Scientist: The target is the exodeoxyribonuclease 7 small subunit: MEEGMTYEKAYNELEQITKEIENEIITVDVLADKVKRASELVEFCREKLRSAELEINKIISNRDPQISAQ

The starting design is a 78-residue minibinder: SLREIADRFKNGEIKEEDDLVKEVIDDAIRNAKEPESPATKMVFKIVEPLVRWLFRQAPSLSDSEFDLTVDFIALILQ

Predicted structure:
Amino acid sequence: MEEGMTYEKAYNELEQITKEIENEIITVDVLADKVKRASELVEFCREKLRSAELEINKIISNRDPQISAQ
Amino acid sequence: SLREIADRFKNGEIKEEDDLVKEVIDDAIRNAKEPESPATKMVFKIVEPLVRWLFRQAPSLSDSEFDLTVDFIALILQ
């Protein structure tokens, strides 16, 4: 996707895109470009959250071996 | 479903912008695996302006442009 992209940066860019779409001066072609970018950002954010959840679960498992044995 | 809502809007059965937004969001919540998650809420933040754009532009959109915009909304909701 991009180097250096973070959840916060992606969220802020999504916020900016929402504001741009709300401005009725855009055309379908411009909308398509913005939707493509928004889709990429949403997928990035989903993967970031899923990865964070997996890391938290791994930390919990390392601290409590009983959870890991299941 | 999103397509049913879009058809109803195109047929003139949904006349208010806020009603269209509500129907799309309510449908998305019903179909979401984790409707309260941050990821799902983020999706809704982009879907709402797309639906408002669609409502406002619909009189000037061709059938193919309308269908394409519905496909954009569906893509983001996946």

How does it sit?

Colleague: Binder helix 3 lays M42, I46, P49, L50 and W53 along a largely nonpolar face of the target's helices, while its K45 forms a salt bridge with target E15. Helix 4 adds E65, F72 and I76. All structures and changes in binding here are computed, not measured.

Scientist: Binder P38 only grazes target Y7 and L49. Should we expect P38L to improve the binder?

Colleague: No, expect no meaningful change. Leucine merely brushes target L49, so its larger greasy surface probably goes unused.

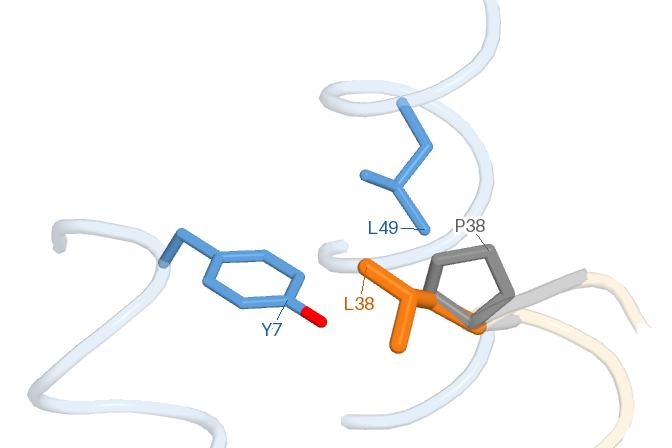
P38L near target Y7 and L49, with the old side chain gray, the new one orange and target residues blue. Throughout, dashed lines are the polar contacts of just the one model drawn; the discussion ignores those that don't recur across predictions.

Scientist: Besides its salt bridge, binder K45 touches target Y11; W53 covers target I21, I26, V28 and L31. What does K45W+W53A do?

Colleague: It impairs predicted binding, and no reliable pose emerges. Losing either the charge pair or the broad aromatic contact could be responsible.

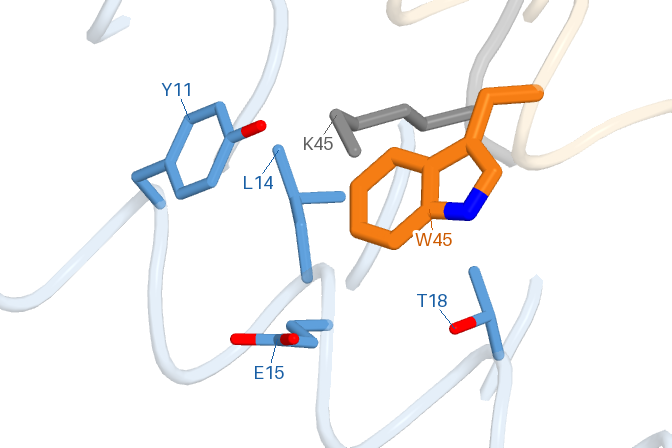
K45W with target Y11, L14, E15 and T18.

Scientist: Binder L50 nestles among target I21, L31 and V35. Is L50K likely to gain or lose affinity?

Colleague: Likely to lose a great deal. The binder cannot be placed with confidence, plausibly because burying a charge among hydrocarbon side chains is costly.

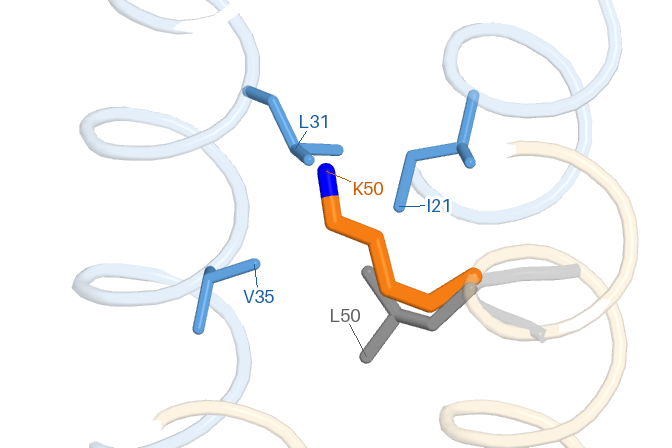
L50K laid onto the earlier design's pose, with target I21, L31 and V35.

Scientist: Binder I46 contacts target I17, T18 and A38. Would dropping I46L mean missing a better binder?

Colleague: No, it is predicted to bind about the same. Leucine keeps only target A38, while binder R56 gains a hydrogen bond to the backbone of target E22, perhaps compensating.

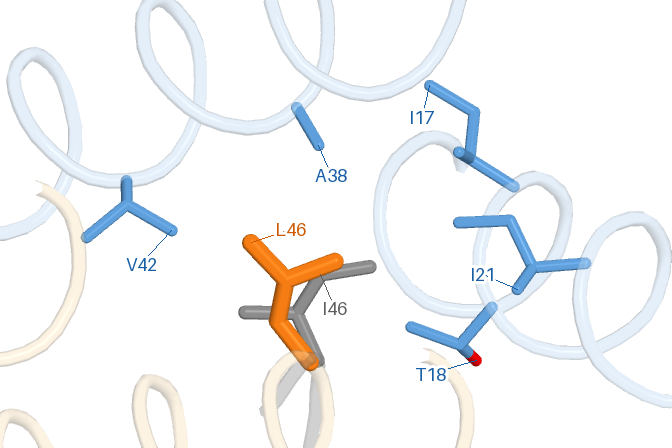
I46L with target I17, T18, I21, A38 and V42.

Scientist: True or false: replacing that same isoleucine with threonine, I46T, would outperform the running best.

Colleague: True by prediction, and it becomes the running best. Threonine rests against target T18, where a small side chain with a hydroxyl may suit a similar neighbor. The gain comes despite binder K45 and P49 losing contact with target Y11 and E22, respectively, and binder E34 nearing the like charge of target E53.

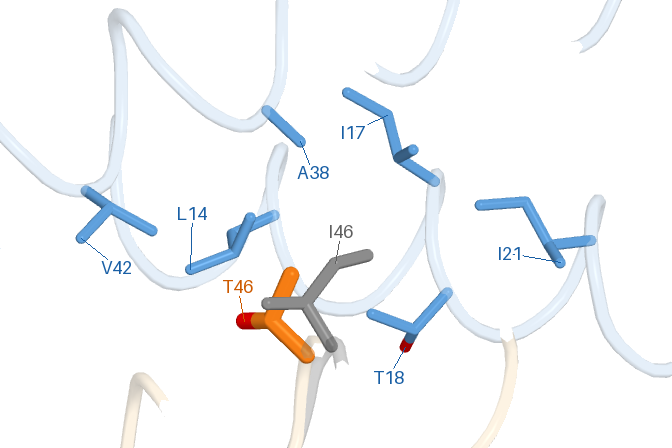
I46T with target L14, I17, T18, I21, A38 and V42.

Scientist: Binder L61, in a loop, skims target V28, and F72 lies against target L31, A32 and V35. Does L61W+F72I bind more tightly than the running best?

Colleague: No, it is modelled to bind far less tightly, with no dependable pose. A bulky loop residue or a beta-branched one in helix 4 might disturb the binder, but their effects cannot be separated.

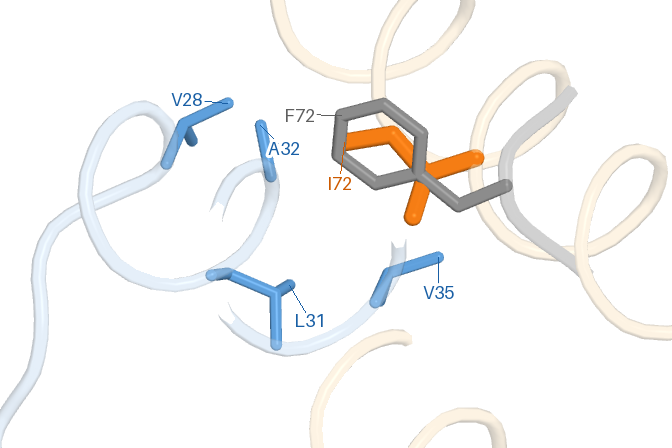
F72I with target V28, L31, A32 and V35.

Scientist: If we instead swap that phenylalanine for an acid, F72D, should we expect improvement?

Colleague: Yes, a large improvement is expected, and it carries forward. Aspartate keeps only target V35. Binder P49 regains target E22, and the like-charge approach of binder E34 to target E53 disappears. That may help, but the contacts hardly explain so large a gain.

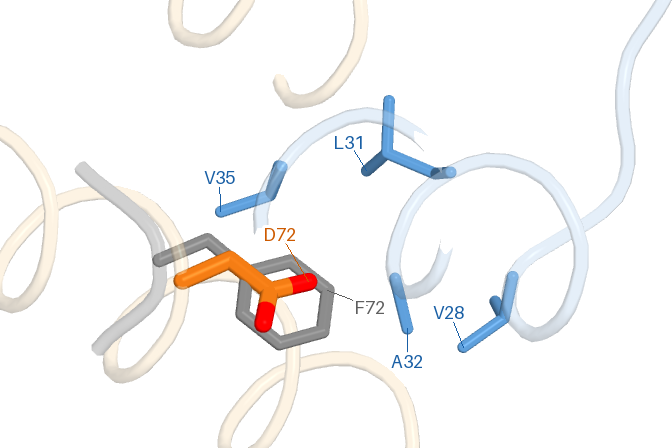
F72D with target V28, L31, A32 and V35.

Scientist: With binder D72 now resting on target V35, explain what D72L does.

Colleague: It weakens computed binding, although leucine reaches target L31, A32 and V35. More nonpolar contact apparently does not make up for the aspartate.

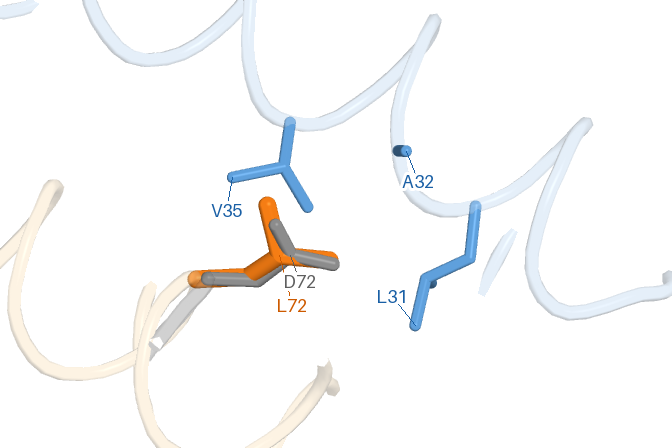
D72L with target L31, A32 and V35.

Scientist: Binder I76 meets target V35, A38 and S39. Would I76V gain or lose affinity?

Colleague: Likely neither; predicted affinity holds. The shorter valine only grazes target V35, but the salt bridge from binder K45 to target E15 reappears, possibly offsetting that.

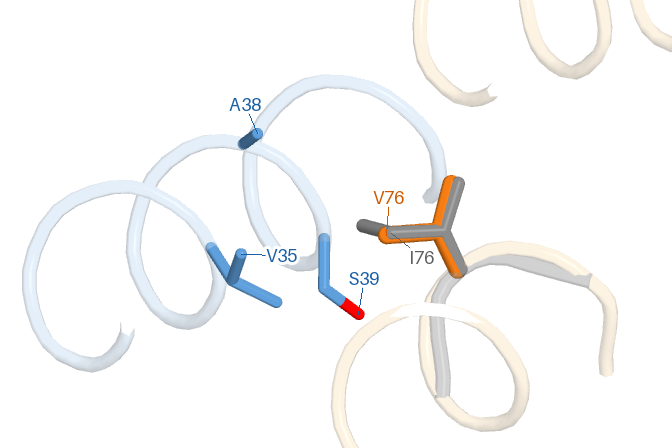
I76V with target V35, A38 and S39.

Scientist: I'm tempted to drop D72N, another replacement for the aspartate on target V35. Would I miss a better binder?

Colleague: No, drop it; predicted binding declines. Asparagine still touches target V35, and binder L68 picks up target V28. Since asparagine is similarly sized but neutral, the negative charge probably matters.

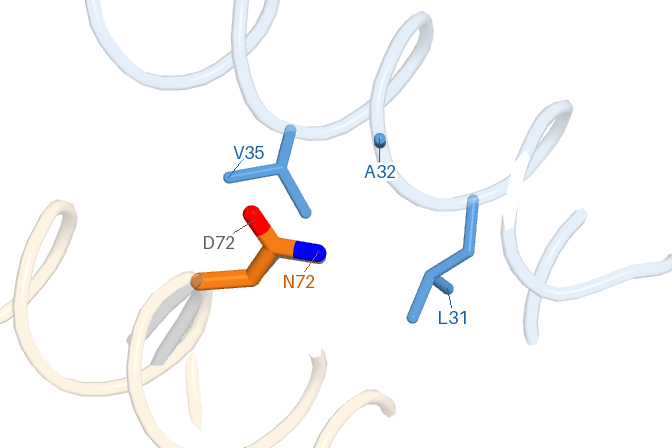
D72N with target L31, A32 and V35.

Scientist: True or false: D72W, a large aromatic at that same contact, would outperform the running best.

Colleague: False, it is expected to underperform. Tryptophan keeps target V35, but despite some gains elsewhere, binder I76 loses target V35 and A38, and binder E34 again nears target E53. Crowding may compound the loss of charge.

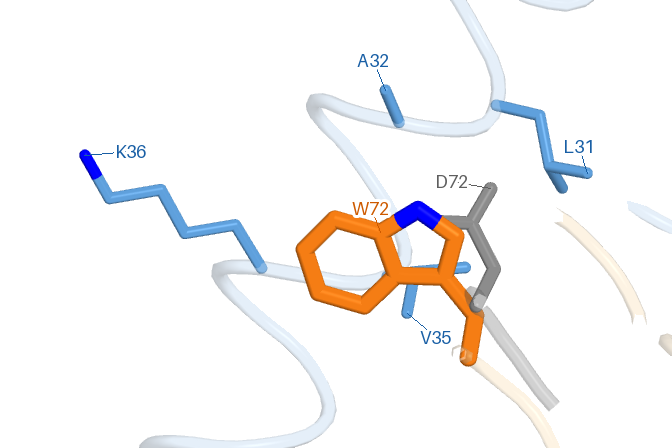
D72W with target L31, A32, V35 and K36.

Scientist: Binder E65 leans on target V28. Does the E65T candidate bind more tightly?

Colleague: No, far less tightly in the prediction, and its placement is uncertain. Threonine is shorter, uncharged and less suited to helices; any of these might matter, as the contact alone explains little.

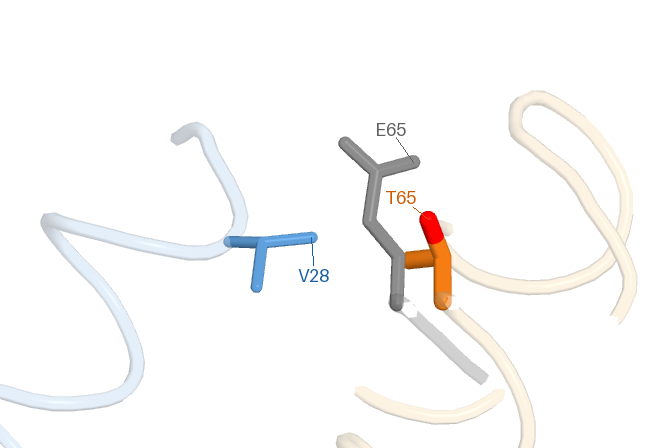
E65T laid onto the earlier design's pose, with target V28.

Scientist: Binder P49 touches target T18, I21 and E22, and I76 touches target V35, A38 and S39. Should P49A+I76L improve things?

Colleague: Yes, improvement is expected, and both are kept. Alanine retains target I21 and E22; leucine retains target A38 and S39. Binder T40 gains a hydrogen bond to target R46, and binder M42 trades target Y7 and C45 for E15 and T18. Both new residues favor helices, which may help the binder settle, but neither earns the credit alone.

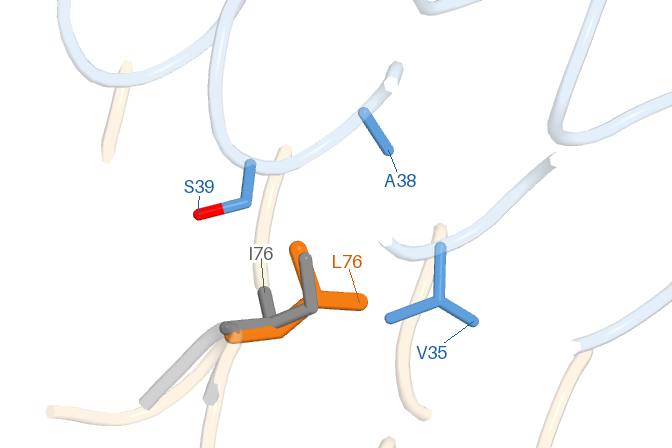
I76L with target V35, A38 and S39.

Scientist: Binder A39 lightly touches target Y7, C45, R46 and L49, while L50 sits on target I21, L31 and V35. What does A39Y+L50P do?

Colleague: It impairs modelled binding. Tyrosine meets target V42 and R46, proline loses target L31, and binder T40 loses its hydrogen bond. Proline may distort helix 3, or tyrosine may crowd its neighbor.

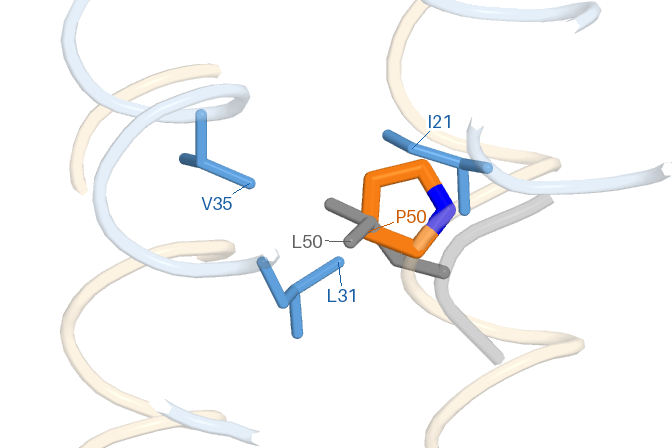
L50P with target I21, L31 and V35.

Scientist: Take that alanine with binder T40, which hydrogen-bonds to target R46. Is A39V+T40N likely to gain or lose affinity?

Colleague: Neither, by prediction. Valine fits against target Y7, C45 and L49, and asparagine preserves the hydrogen bond. The added contact brings no clear benefit, so the mutations may offset each other.

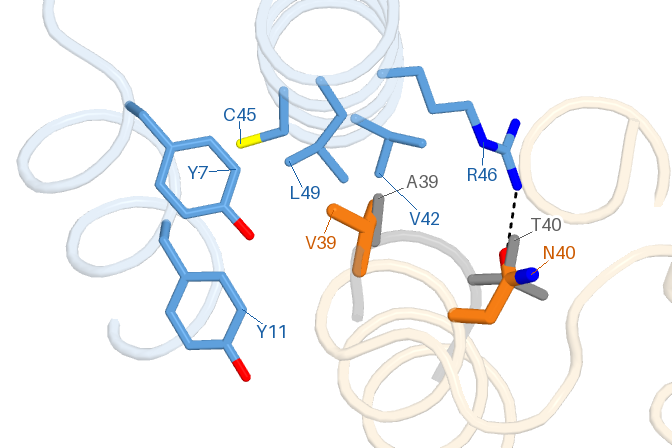
A39V+T40N with target Y7, Y11, V42, C45, R46 and L49.

Scientist: Binder L50 still touches target I21, L31 and V35, and D72 now touches target A32 and V35. Would skipping L50V+D72L cost us a better binder?

Colleague: No, computed binding is about the same. Valine gives up target V35, while leucine adds target L31. D72L alone is unfavorable in an earlier design, so valine may be compensating.

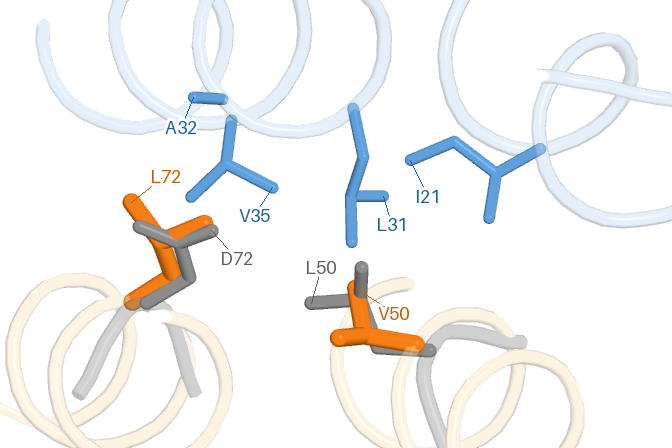
L50V+D72L with target I21, L31, A32 and V35.

Scientist: True or false: A39V+L50V, replacing that loosely touching alanine and that same leucine, would outperform the running best.

Colleague: True, it is predicted to, and both carry forward. V39 sits against target Y7, V42, C45 and R46, V50 keeps target I21 and L31, and binder W53 adds target T27. More bulk early in helix 3 and less further along may seat it better, though neither mutation appears alone.

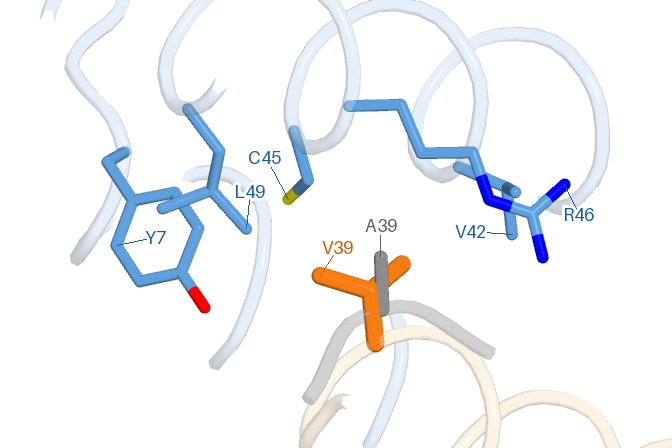
A39V with target Y7, V42, C45, R46 and L49.

Scientist: Binder T40 still hydrogen-bonds to target R46. Does T40Y bind more tightly?

Colleague: No, it is predicted to bind less tightly. Tyrosine only brushes target R46, and binder V39 loses target V42. The ring probably carries its hydroxyl too far out to keep the bond.

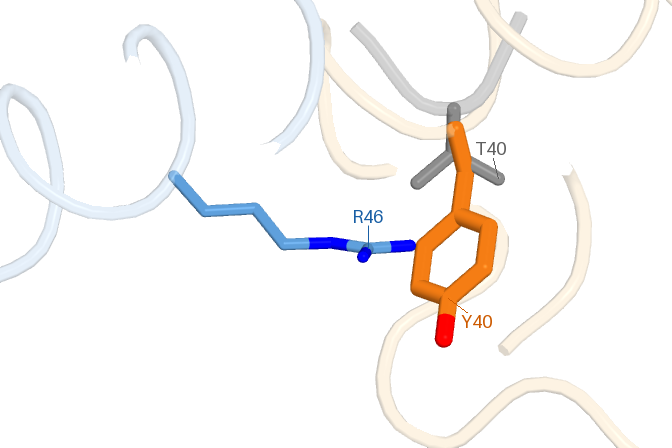
T40Y with target R46.

Scientist: Binder Q78, at the chain's end, now scarcely reaches target R46. Should we expect Q78V to help?

Colleague: No, expect no meaningful change. Valine makes equally slight contact, so this side chain probably contributes little.

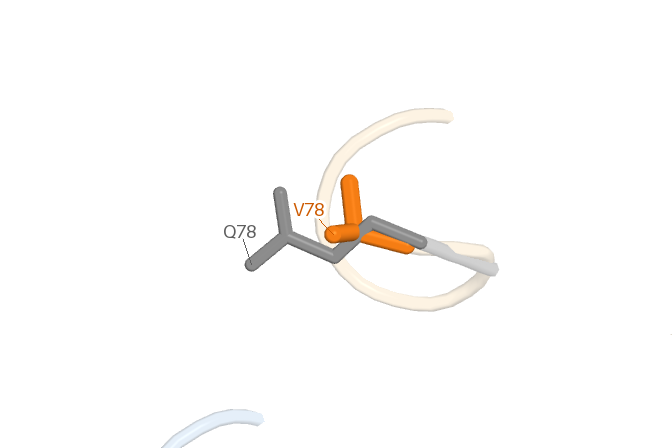
Q78V, with no target residue close enough to be drawn.

Scientist: Which design is best overall?

Colleague: The one carrying A39V+I46T+P49A+L50V+F72D+I76L, predicted to bind far better than the start, with a confidently modelled interface: SLREIADRFKNGEIKEEDDLVKEVIDDAIRNAKEPESPVTKMVFKTVEAVVRWLFRQAPSLSDSEFDLTVDDIALLLQ

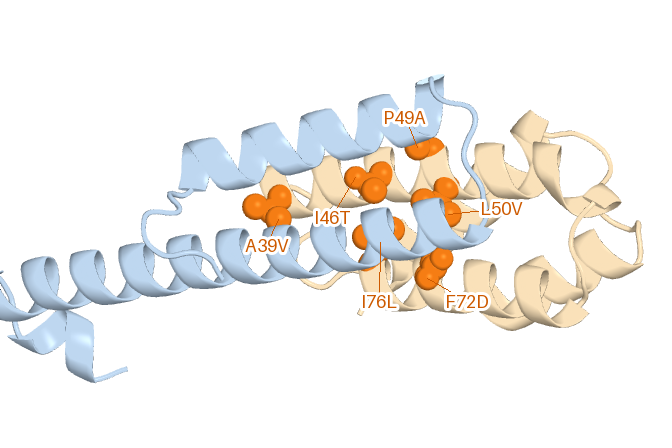
The final complex, with the target pale blue, the binder pale orange and side chains that differ from the start as orange spheres.

Scientist: So what does this target want from a binder?

Colleague: The predictions favor a mostly nonpolar helix 3, with compact V39, A49 and V50, M42 against target Y11 and L14, and W53 spread over target I26, T27, V28 and L31. Small polar residues suit binder positions 40 and 46, whose threonines hydrogen-bond to target R46 and T18 in the final model. On helix 4, they favor glutamate at 65 beside target V28, aspartate at 72 beside target A32 and V35, and an aliphatic residue at 76 against target V35 and A38.

They disfavor lysine at binder position 50, tyrosine at 40, threonine at 65 and neutral replacements for D72 on their own. Proline at 50 and removal of W53 also look risky, though each appears only alongside another mutation.